Scientist: The target is a phosphoribosyltransferase domain-containing protein from Oscillospiraceae: MLLPAPGRGGSGMKFLRRLLRSFYPARCPYCGKVTTPFEEGCKNCVSQNPGQSEAFWIYHPYWGNDNIELICCSAWPYWDKPKAAVLRFKFHGRREYAESFGLSMARSVKENFSSAAFDLVCEIPLTKRRRRERGFDQARLLAKELARGLKLPYVSALEKPKGNRIQHELSFAERWENVKGVYRLKRKIDVRGKTVLLCDDIVTSGATMWEAGRVLLQHGAKAVYGVSLCRAKKWETEG

The starting nanobody, numbered sequentially along its chain, is: QVQLQESGGGLVQAGGSLRLSCAASGNTFSRTRMGWYRQAPGKEREFVAAIAYTGYTKYADSVKGRFTISRDNAKNTVYLQMNSLKPEDTAVYYCASGDNKYWGQGTQVTVSS

Backbone model:
Amino acid sequence: MLLPAPGRGGSGMKFLRRLLRSFYPARCPYCGKVTTPFEEGCKNCVSQNPGQSEAFWIYHPYWGNDNIELICCSAWPYWDKPKAAVLRFKFHGRREYAESFGLSMARSVKENFSSAAFDLVCEIPLTKRRRRERGFDQARLLAKELARGLKLPYVSALEKPKGNRIQHELSFAERWENVKGVYRLKRKIDVRGKTVLLCDDIVTSGATMWEAGRVLLQHGAKAVYGVSLCRAKKWETEG
Amino acid sequence: QVQLQESGGGLVQAGGSLRLSCAASGNTFSRTRMGWYRQAPGKEREFVAAIAYTGYTKYADSVKGRFTISRDNAKNTVYLQMNSLKPEDTAVYYCASGDNKYWGQGTQVTVSS
Repeated sequence: MLLPAPGRGGSGMKFLRRLLRSFYPARCPYCGKVTTPFEEGCKNCVSQNPGQSEAFWIYHPYWGNDNIELICCSAWPYWDKPKAAVLRFKFHGRREYAESFGLSMARSVKENFSSAAFDLVCEIPLTKRRRRERGFDQARLLAKELARGLKLPYVSALEKPKGNRIQHELSFAERWENVKGVYRLKRKIDVRGKTVLLCDDIVTSGATMWEAGRVLLQHGAKAVYGVSLCRAKKWETEG
Repeated sequence: QVQLQESGGGLVQAGGSLRLSCAASGNTFSRTRMGWYRQAPGKEREFVAAIAYTGYTKYADSVKGRFTISRDNAKNTVYLQMNSLKPEDTAVYYCASGDNKYWGQGTQVTVSS
């Protein structure tokens, strides 16, 4: 399939997306039924999802005197239907959910950070191996859809050159050690003076978001905010 | 080490206003949140307001619309403007930073009816 080149207006991309929707209709990430494109999901499912409206702090509990702290929001708690939907997206190839998830994250950002002025959206990157294993780059896809929903530039600013242990399997303290030094700024990317919105699918302890944010701030970013589709509160509230 | 010093407390009649200040020494102010908490006699310390280095703010429901937190990063100072004060706002007000790792000594606010 020949895609139109991106242009100044972007109307070719909207037209292409509408054309693809004629053959691949939008589906609600929560119930799977065909739904209106450009929506978070069907009205019934979205209205019944559990609430998650409050922004939260991410700090490194073991860092020294030059610590940083990020403010982050999430569209949903990591529970019930939102949990199941994000797992289908990550592990069962439901790429079509990305638009709906991007809109949900964009809503959370608008509700929580209405006075912020962002310069760009950046994903928390996967390793090359992880992208190959999953067959697509879900982190990049989510960040692109979020950027579209906020009408902001998307920039893939970070890379993860080597893997580390899976965060889900680690204790609270281990999660913070596991992320040390795993991200770097891509060559030729300049974030100096920029306000960056970091995007991830699930925030648990916040360690991944914190380390990515630290790298951006270390390279001169003016400010870093975080957003995720889901938040798993279990580990953060104990700490 | 980080030291926080509150000021601006006092006695005020209901409906009145006060402005609290918290001066920070040491290098905690730049990239972490600053917050205000309060404790009335016989009660647990409760959250009042917080401000990120970005300017993002959060407020307890009991003070929304009446209190305003702000910060001046050049002066390492955080402020709490308290308007429309009520007797139930009477408490010792504490400044906190570093995810509540560092606390000031507190300043008394008394609101008379």

Colleague: Every structure and binding effect here is a prediction from modelled interfaces, with nothing measured.

Scientist: The first step makes Arg33→Ile, Tyr56→Trp and Asp99→Val in the binder. What do the original residues touch?

Colleague: In CDR1, Arg33 lies against target Trp57 and forms a salt bridge with Glu69. CDR2's Tyr56 meets target Ala55, Ile71 and Phe113, while CDR3's Asp99 rests on target Tyr59. Predicted binding is reduced, so the baseline stays. The new side chains add nonpolar contacts, but these apparently cannot offset losing the salt bridge and binder Lys58's hydrogen bond to target Ala55.

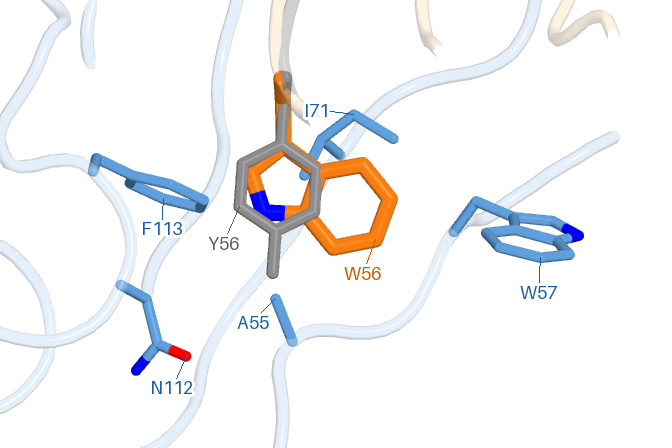
Tyr56→Trp near target Ala55, Trp57, Ile71 and Phe113, with the old side chain gray, the new orange and target residues blue. Dashes in these pictures mark polar contacts in a single prediction; a bond that most other predictions lack is treated as absent in the text.

Scientist: What about Arg33→His with Tyr53→Pro?

Colleague: Arg33 pairs with target Glu69, and Tyr53 in CDR2 touches target Ala223 and hydrogen-bonds to Val224's backbone. The variant comes out far behind in the prediction and is dropped. No reliable binding arrangement emerges, perhaps because histidine is short and mostly neutral, and proline cannot donate a hydrogen bond.

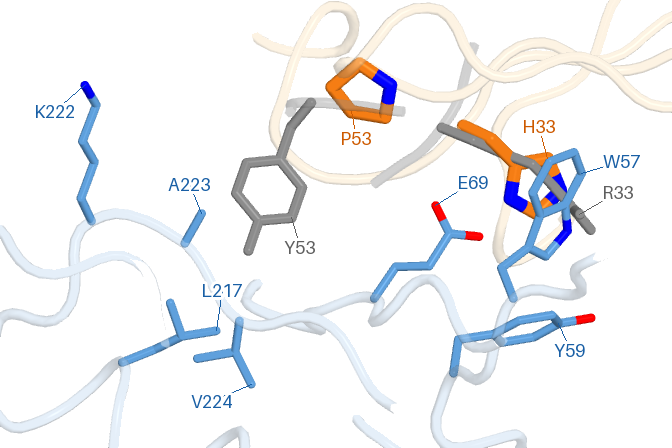
Arg33→His and Tyr53→Pro near target Trp57, Glu69, Ala223 and Val224.

Scientist: And Arg33→Lys, Ala50→Ile, Tyr53→Gly and Asp99→Gly together?

Colleague: Binder Ala50 only grazes target Trp57; the others contact target Glu69, Ala223 and Tyr59, respectively. This set is predicted to diminish binding greatly, and the baseline stands. The model cannot place the binder with confidence. The glycines remove contacting side chains, though no single substitution can be blamed.

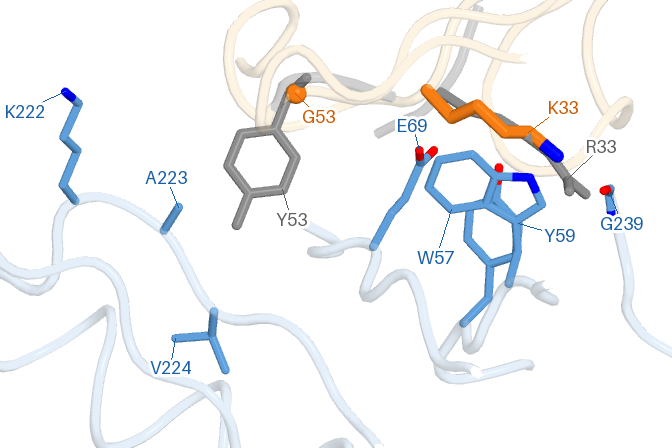
Arg33→Lys and Tyr53→Gly near target Trp57, Glu69, Ala223 and Val224.

Scientist: Suppose Arg33→Lys comes with Ile51→Pro instead?

Colleague: Arg33 supplies the salt bridge, while Ile51 in CDR2 just brushes target Trp57. Predicted binding is sharply reduced, so neither is kept. The docking is uncertain. Lysine preserves the charge, and proline may distort the strand that supports CDR2.

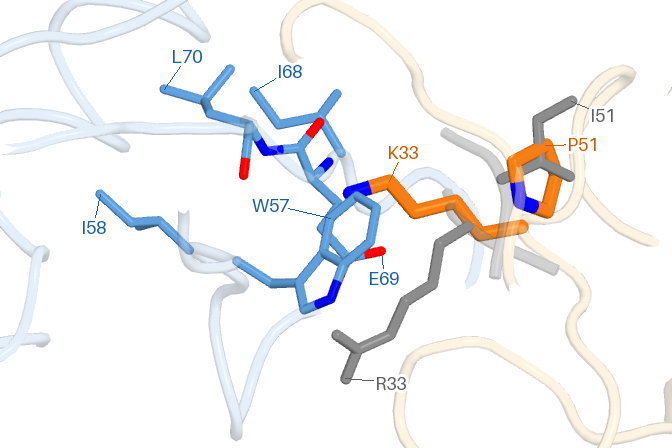
Arg33→Lys and Ile51→Pro overlaid on the baseline's pose, near target Trp57 and Glu69.

Scientist: How do Thr54→Val and Asp99→Asn fare?

Colleague: Thr54 in CDR2 touches and hydrogen-bonds to target Tyr225. Asp99 sits on target Tyr59, near the similarly charged Glu69. Predicted binding is improved, and both enter the baseline. Asn99 hydrogen-bonds to Tyr59 and plausibly relieves the repulsion. Val54 gives up its hydrogen bond but touches target Ala223 as well as Tyr225. Elsewhere, CDR1 gains contacts with target Asn67, while binder Tyr53 loses those with Ala223 and Val224.

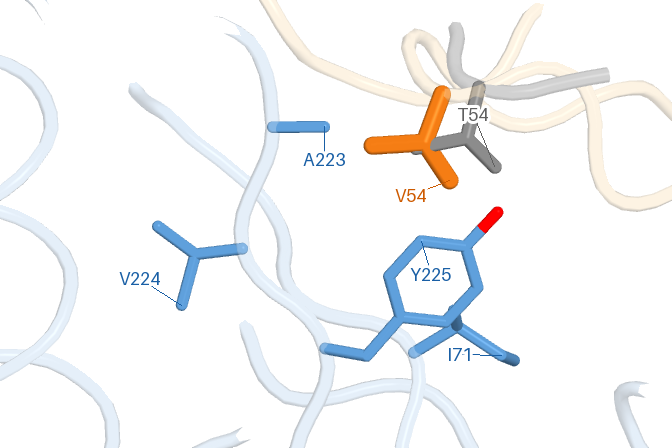
Thr54→Val near target Ile71, Ala223, Val224 and Tyr225.

Scientist: What happens with Asn27→Asp, Thr28→Asn and Ser30→Gln in CDR1?

Colleague: Asn27 and Thr28 skim target Asn65 and Asp66, respectively, and Ser30 leans on Asp66. The trio comes out behind in the prediction and is set aside. None of the new residues keeps a lasting target contact, and an added negative charge may be unwelcome near this acidic loop.

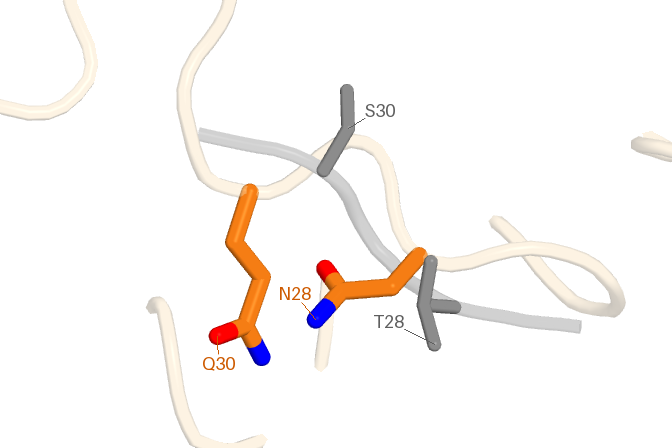
Ser30→Gln and Thr28→Asn, with the old binder overlaid on the new pose and no target residue close enough to draw.

Scientist: Next come Arg31→Tyr, Ala52→Gly, Val54→Thr and Lys101→Glu.

Colleague: Binder Arg31 lies on target Ile68 and Leu217, with backbone hydrogen bonds to Asn67 and Glu69. Ala52 meets target Trp57, Val54 meets Ala223 and Tyr225, and Lys101 has no stable partner. The combination is predicted to boost binding and becomes the baseline. Tyr31 keeps the Glu69 bond, and its ring may suit the hydrophobic Ile68 and Leu217. Binder Tyr53 regains Ala223 and Val224, and Ala50 settles against Trp57 as Gly52 largely releases it. CDR1 loses some other contacts, and the credit cannot be divided.

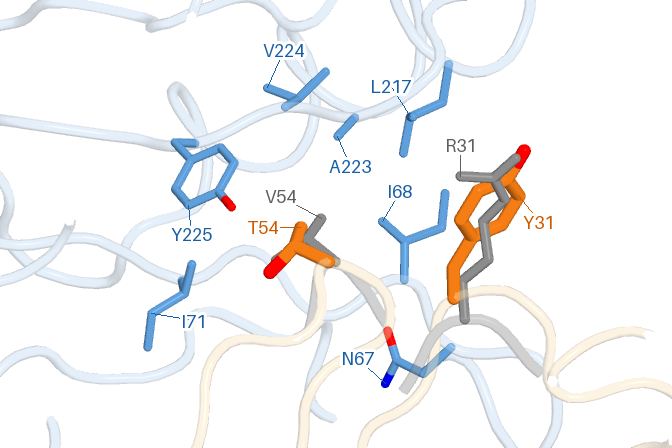
Arg31→Tyr and Val54→Thr near target Ile68, Leu217, Ala223 and Tyr225.

Scientist: What of Tyr56→Leu with Tyr102→Leu?

Colleague: Tyr56 now spans target Ala55, Trp57, Ile71 and Phe113, whereas CDR3's Tyr102 hardly reaches target Asn65. Predicted binding is greatly reduced, and the pair is discarded. No dependable complex forms in the model, possibly because leucine cannot cover that hydrophobic patch as a ring does.

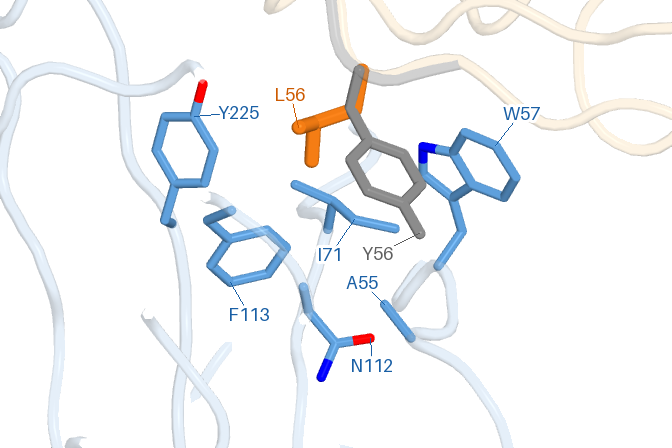
Tyr56→Leu overlaid on the baseline's pose, near target Ala55, Trp57, Ile71 and Phe113.

Scientist: And Phe29→Lys, Lys58→Trp and Asn99→Met?

Colleague: Binder Phe29 has no regular target contact. Lys58 touches target Trp57 and hydrogen-bonds to Ala55's backbone, and Asn99 hydrogen-bonds to target Tyr59. These fall far behind in the prediction, leaving the baseline as it is. The binder's placement is unresolved. Both hydrogen bonds are probably forfeited, and Phe29 may normally brace CDR1 from within.

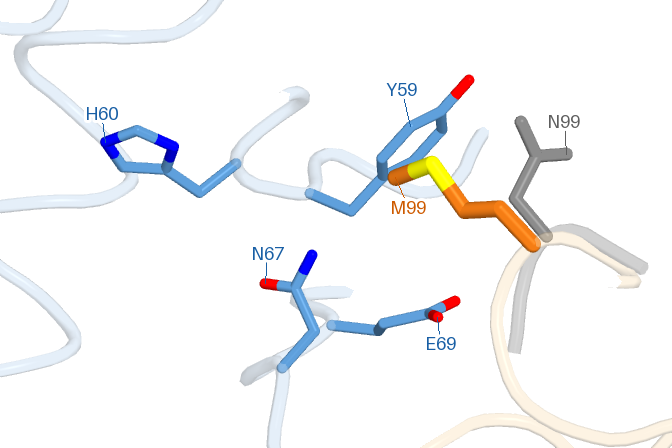
Asn99→Met overlaid on the baseline's pose, near target Tyr59, Asn67 and Glu69.

Scientist: How about Arg33→Ser with Tyr56→Val?

Colleague: Both original residues touch target Trp57, with Arg33 also pairing with Glu69 and Tyr56 covering Ile71 and Phe113. The pair is predicted to diminish binding severely and is not retained. No convincing pose appears; these small side chains presumably leave both the charge and the hydrophobic patch unmatched.

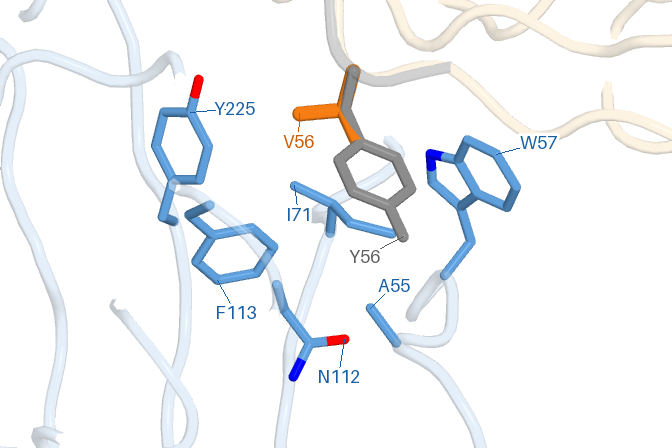
Tyr56→Val overlaid on the baseline's pose, near target Trp57, Ile71 and Phe113.

Scientist: What do Thr28→Asp, Thr54→His and Gly98→Asp do?

Colleague: Thr54 rests on target Tyr225, while Thr28 and CDR3's Gly98 lightly touch target Asp66 and Glu69, respectively. Predicted binding is heavily reduced, so the baseline holds. The model finds no settled arrangement. Each aspartate would approach a like charge, and histidine may crowd a spot that accommodates threonine or valine.

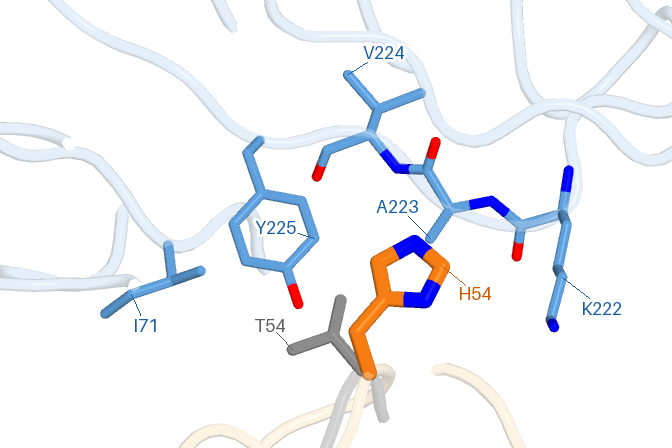
Thr54→His overlaid on the baseline's pose, near target Ala223, Val224 and Tyr225.

Scientist: Now take Tyr31→Lys, Thr32→Leu and Glu101→Lys.

Colleague: Tyr31 sits on target Ile68 and Leu217, Thr32 skirts the target loop around Asn67, and Glu101 grazes target Gly64. Predicted binding is essentially unchanged, and none is carried forward. Leu32 contacts target Tyr59, Asn67, Ile68 and Glu69. However, Lys31 loses Leu217, and binder Asn99 loses its hydrogen bond to Tyr59, so gains and losses may cancel.

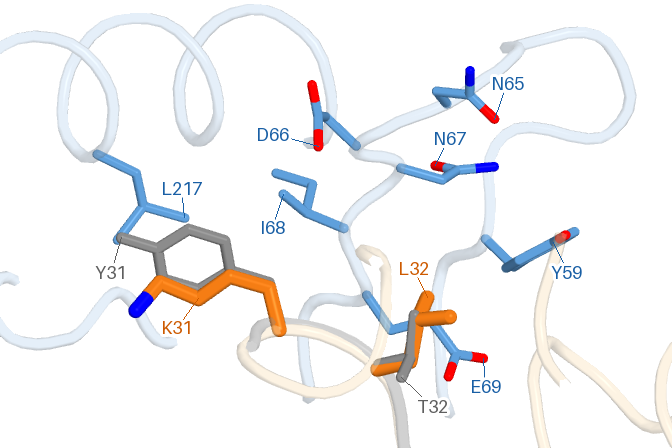
Tyr31→Lys and Thr32→Leu near target Tyr59, Ile68, Glu69 and Leu217.

Scientist: And Asn27→Gln, Met34→Arg and Gly98→Ala?

Colleague: Binder Asn27 brushes target Asn65 and Asp66, Met34 makes no consistent contact, and Gly98 scarcely meets target Glu69. This variant comes out ahead in the prediction and becomes the baseline. Ala98 nestles against target Tyr59 and hydrogen-bonds to it through its backbone, while Asn99 loses its own bond there. Binder Thr32 and Arg33 recover contacts with Glu69. Alanine may steady CDR3, but contacts explain no role for Gln27 or Arg34.

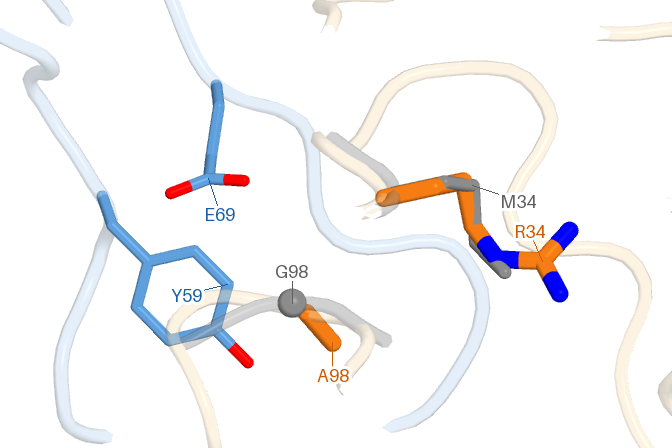
Gly98→Ala and Met34→Arg, with target Tyr59 and Glu69.

Scientist: What follows from Gln27→Asn, Arg33→Lys and Asn99→Lys?

Colleague: Gln27 skims target Asn65 and Asp66, Arg33 engages Trp57 and Glu69, and Asn99 rests on Tyr59. Predicted binding is reduced, and the baseline remains. Lys33 keeps the salt bridge, and Asn27 and Lys99 add hydrogen bonds. Yet binder Ala98 and Glu101 lose theirs to target Tyr59, which may cost more.

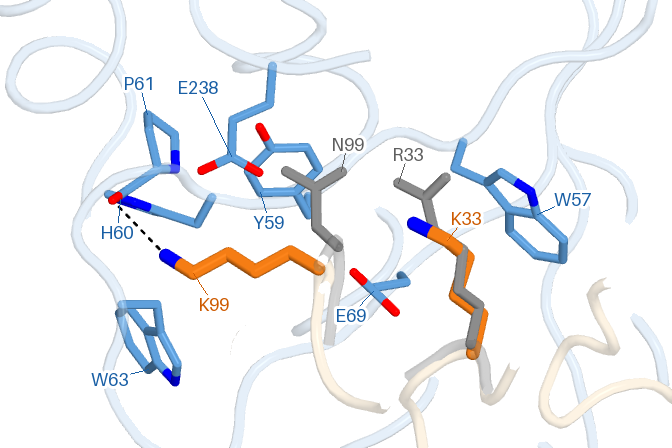
Arg33→Lys and Asn99→Lys near target Trp57, Tyr59, Pro61 and Glu69.

Scientist: Which design is best overall?

Colleague: The one carrying Asn27→Gln, Arg31→Tyr, Met34→Arg, Ala52→Gly, Gly98→Ala, Asp99→Asn and Lys101→Glu. Its predicted binding is greatly improved over the start, with a confidently modelled interface: QVQLQESGGGLVQAGGSLRLSCAASGQTFSYTRRGWYRQAPGKEREFVAAIGYTGYTKYADSVKGRFTISRDNAKNTVYLQMNSLKPEDTAVYYCASANNEYWGQGTQVTVSS

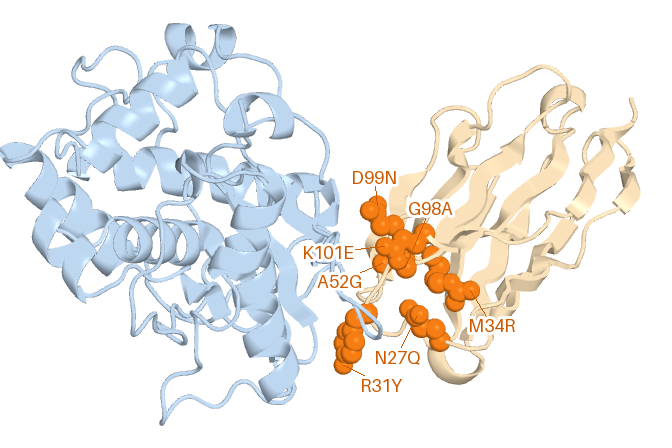
The final complex, with the target pale blue, the binder pale orange and side chains differing from the start as orange spheres.

Scientist: So what does this target want from a binder?

Colleague: The predictions favor Arg33 against target Trp57 and Glu69, and Tyr56 over the Ala55, Trp57, Ile71 and Phe113 patch. Every variant replacing either falls behind, though always alongside other substitutions. Binder position 31 bonds to Glu69 through its backbone and seems to suit a ring against Ile68 and Leu217. Tyr53 and a compact residue at 54 cover the target strand from Ala223 to Tyr225, while Lys58 bonds to Ala55. Ala98, a neutral Asn99 and Glu101 gather around target Tyr59. The predictions argue against prolines in CDR2, shrinking the contacting tyrosines, and placing aspartates close to target Asp66 or Glu69.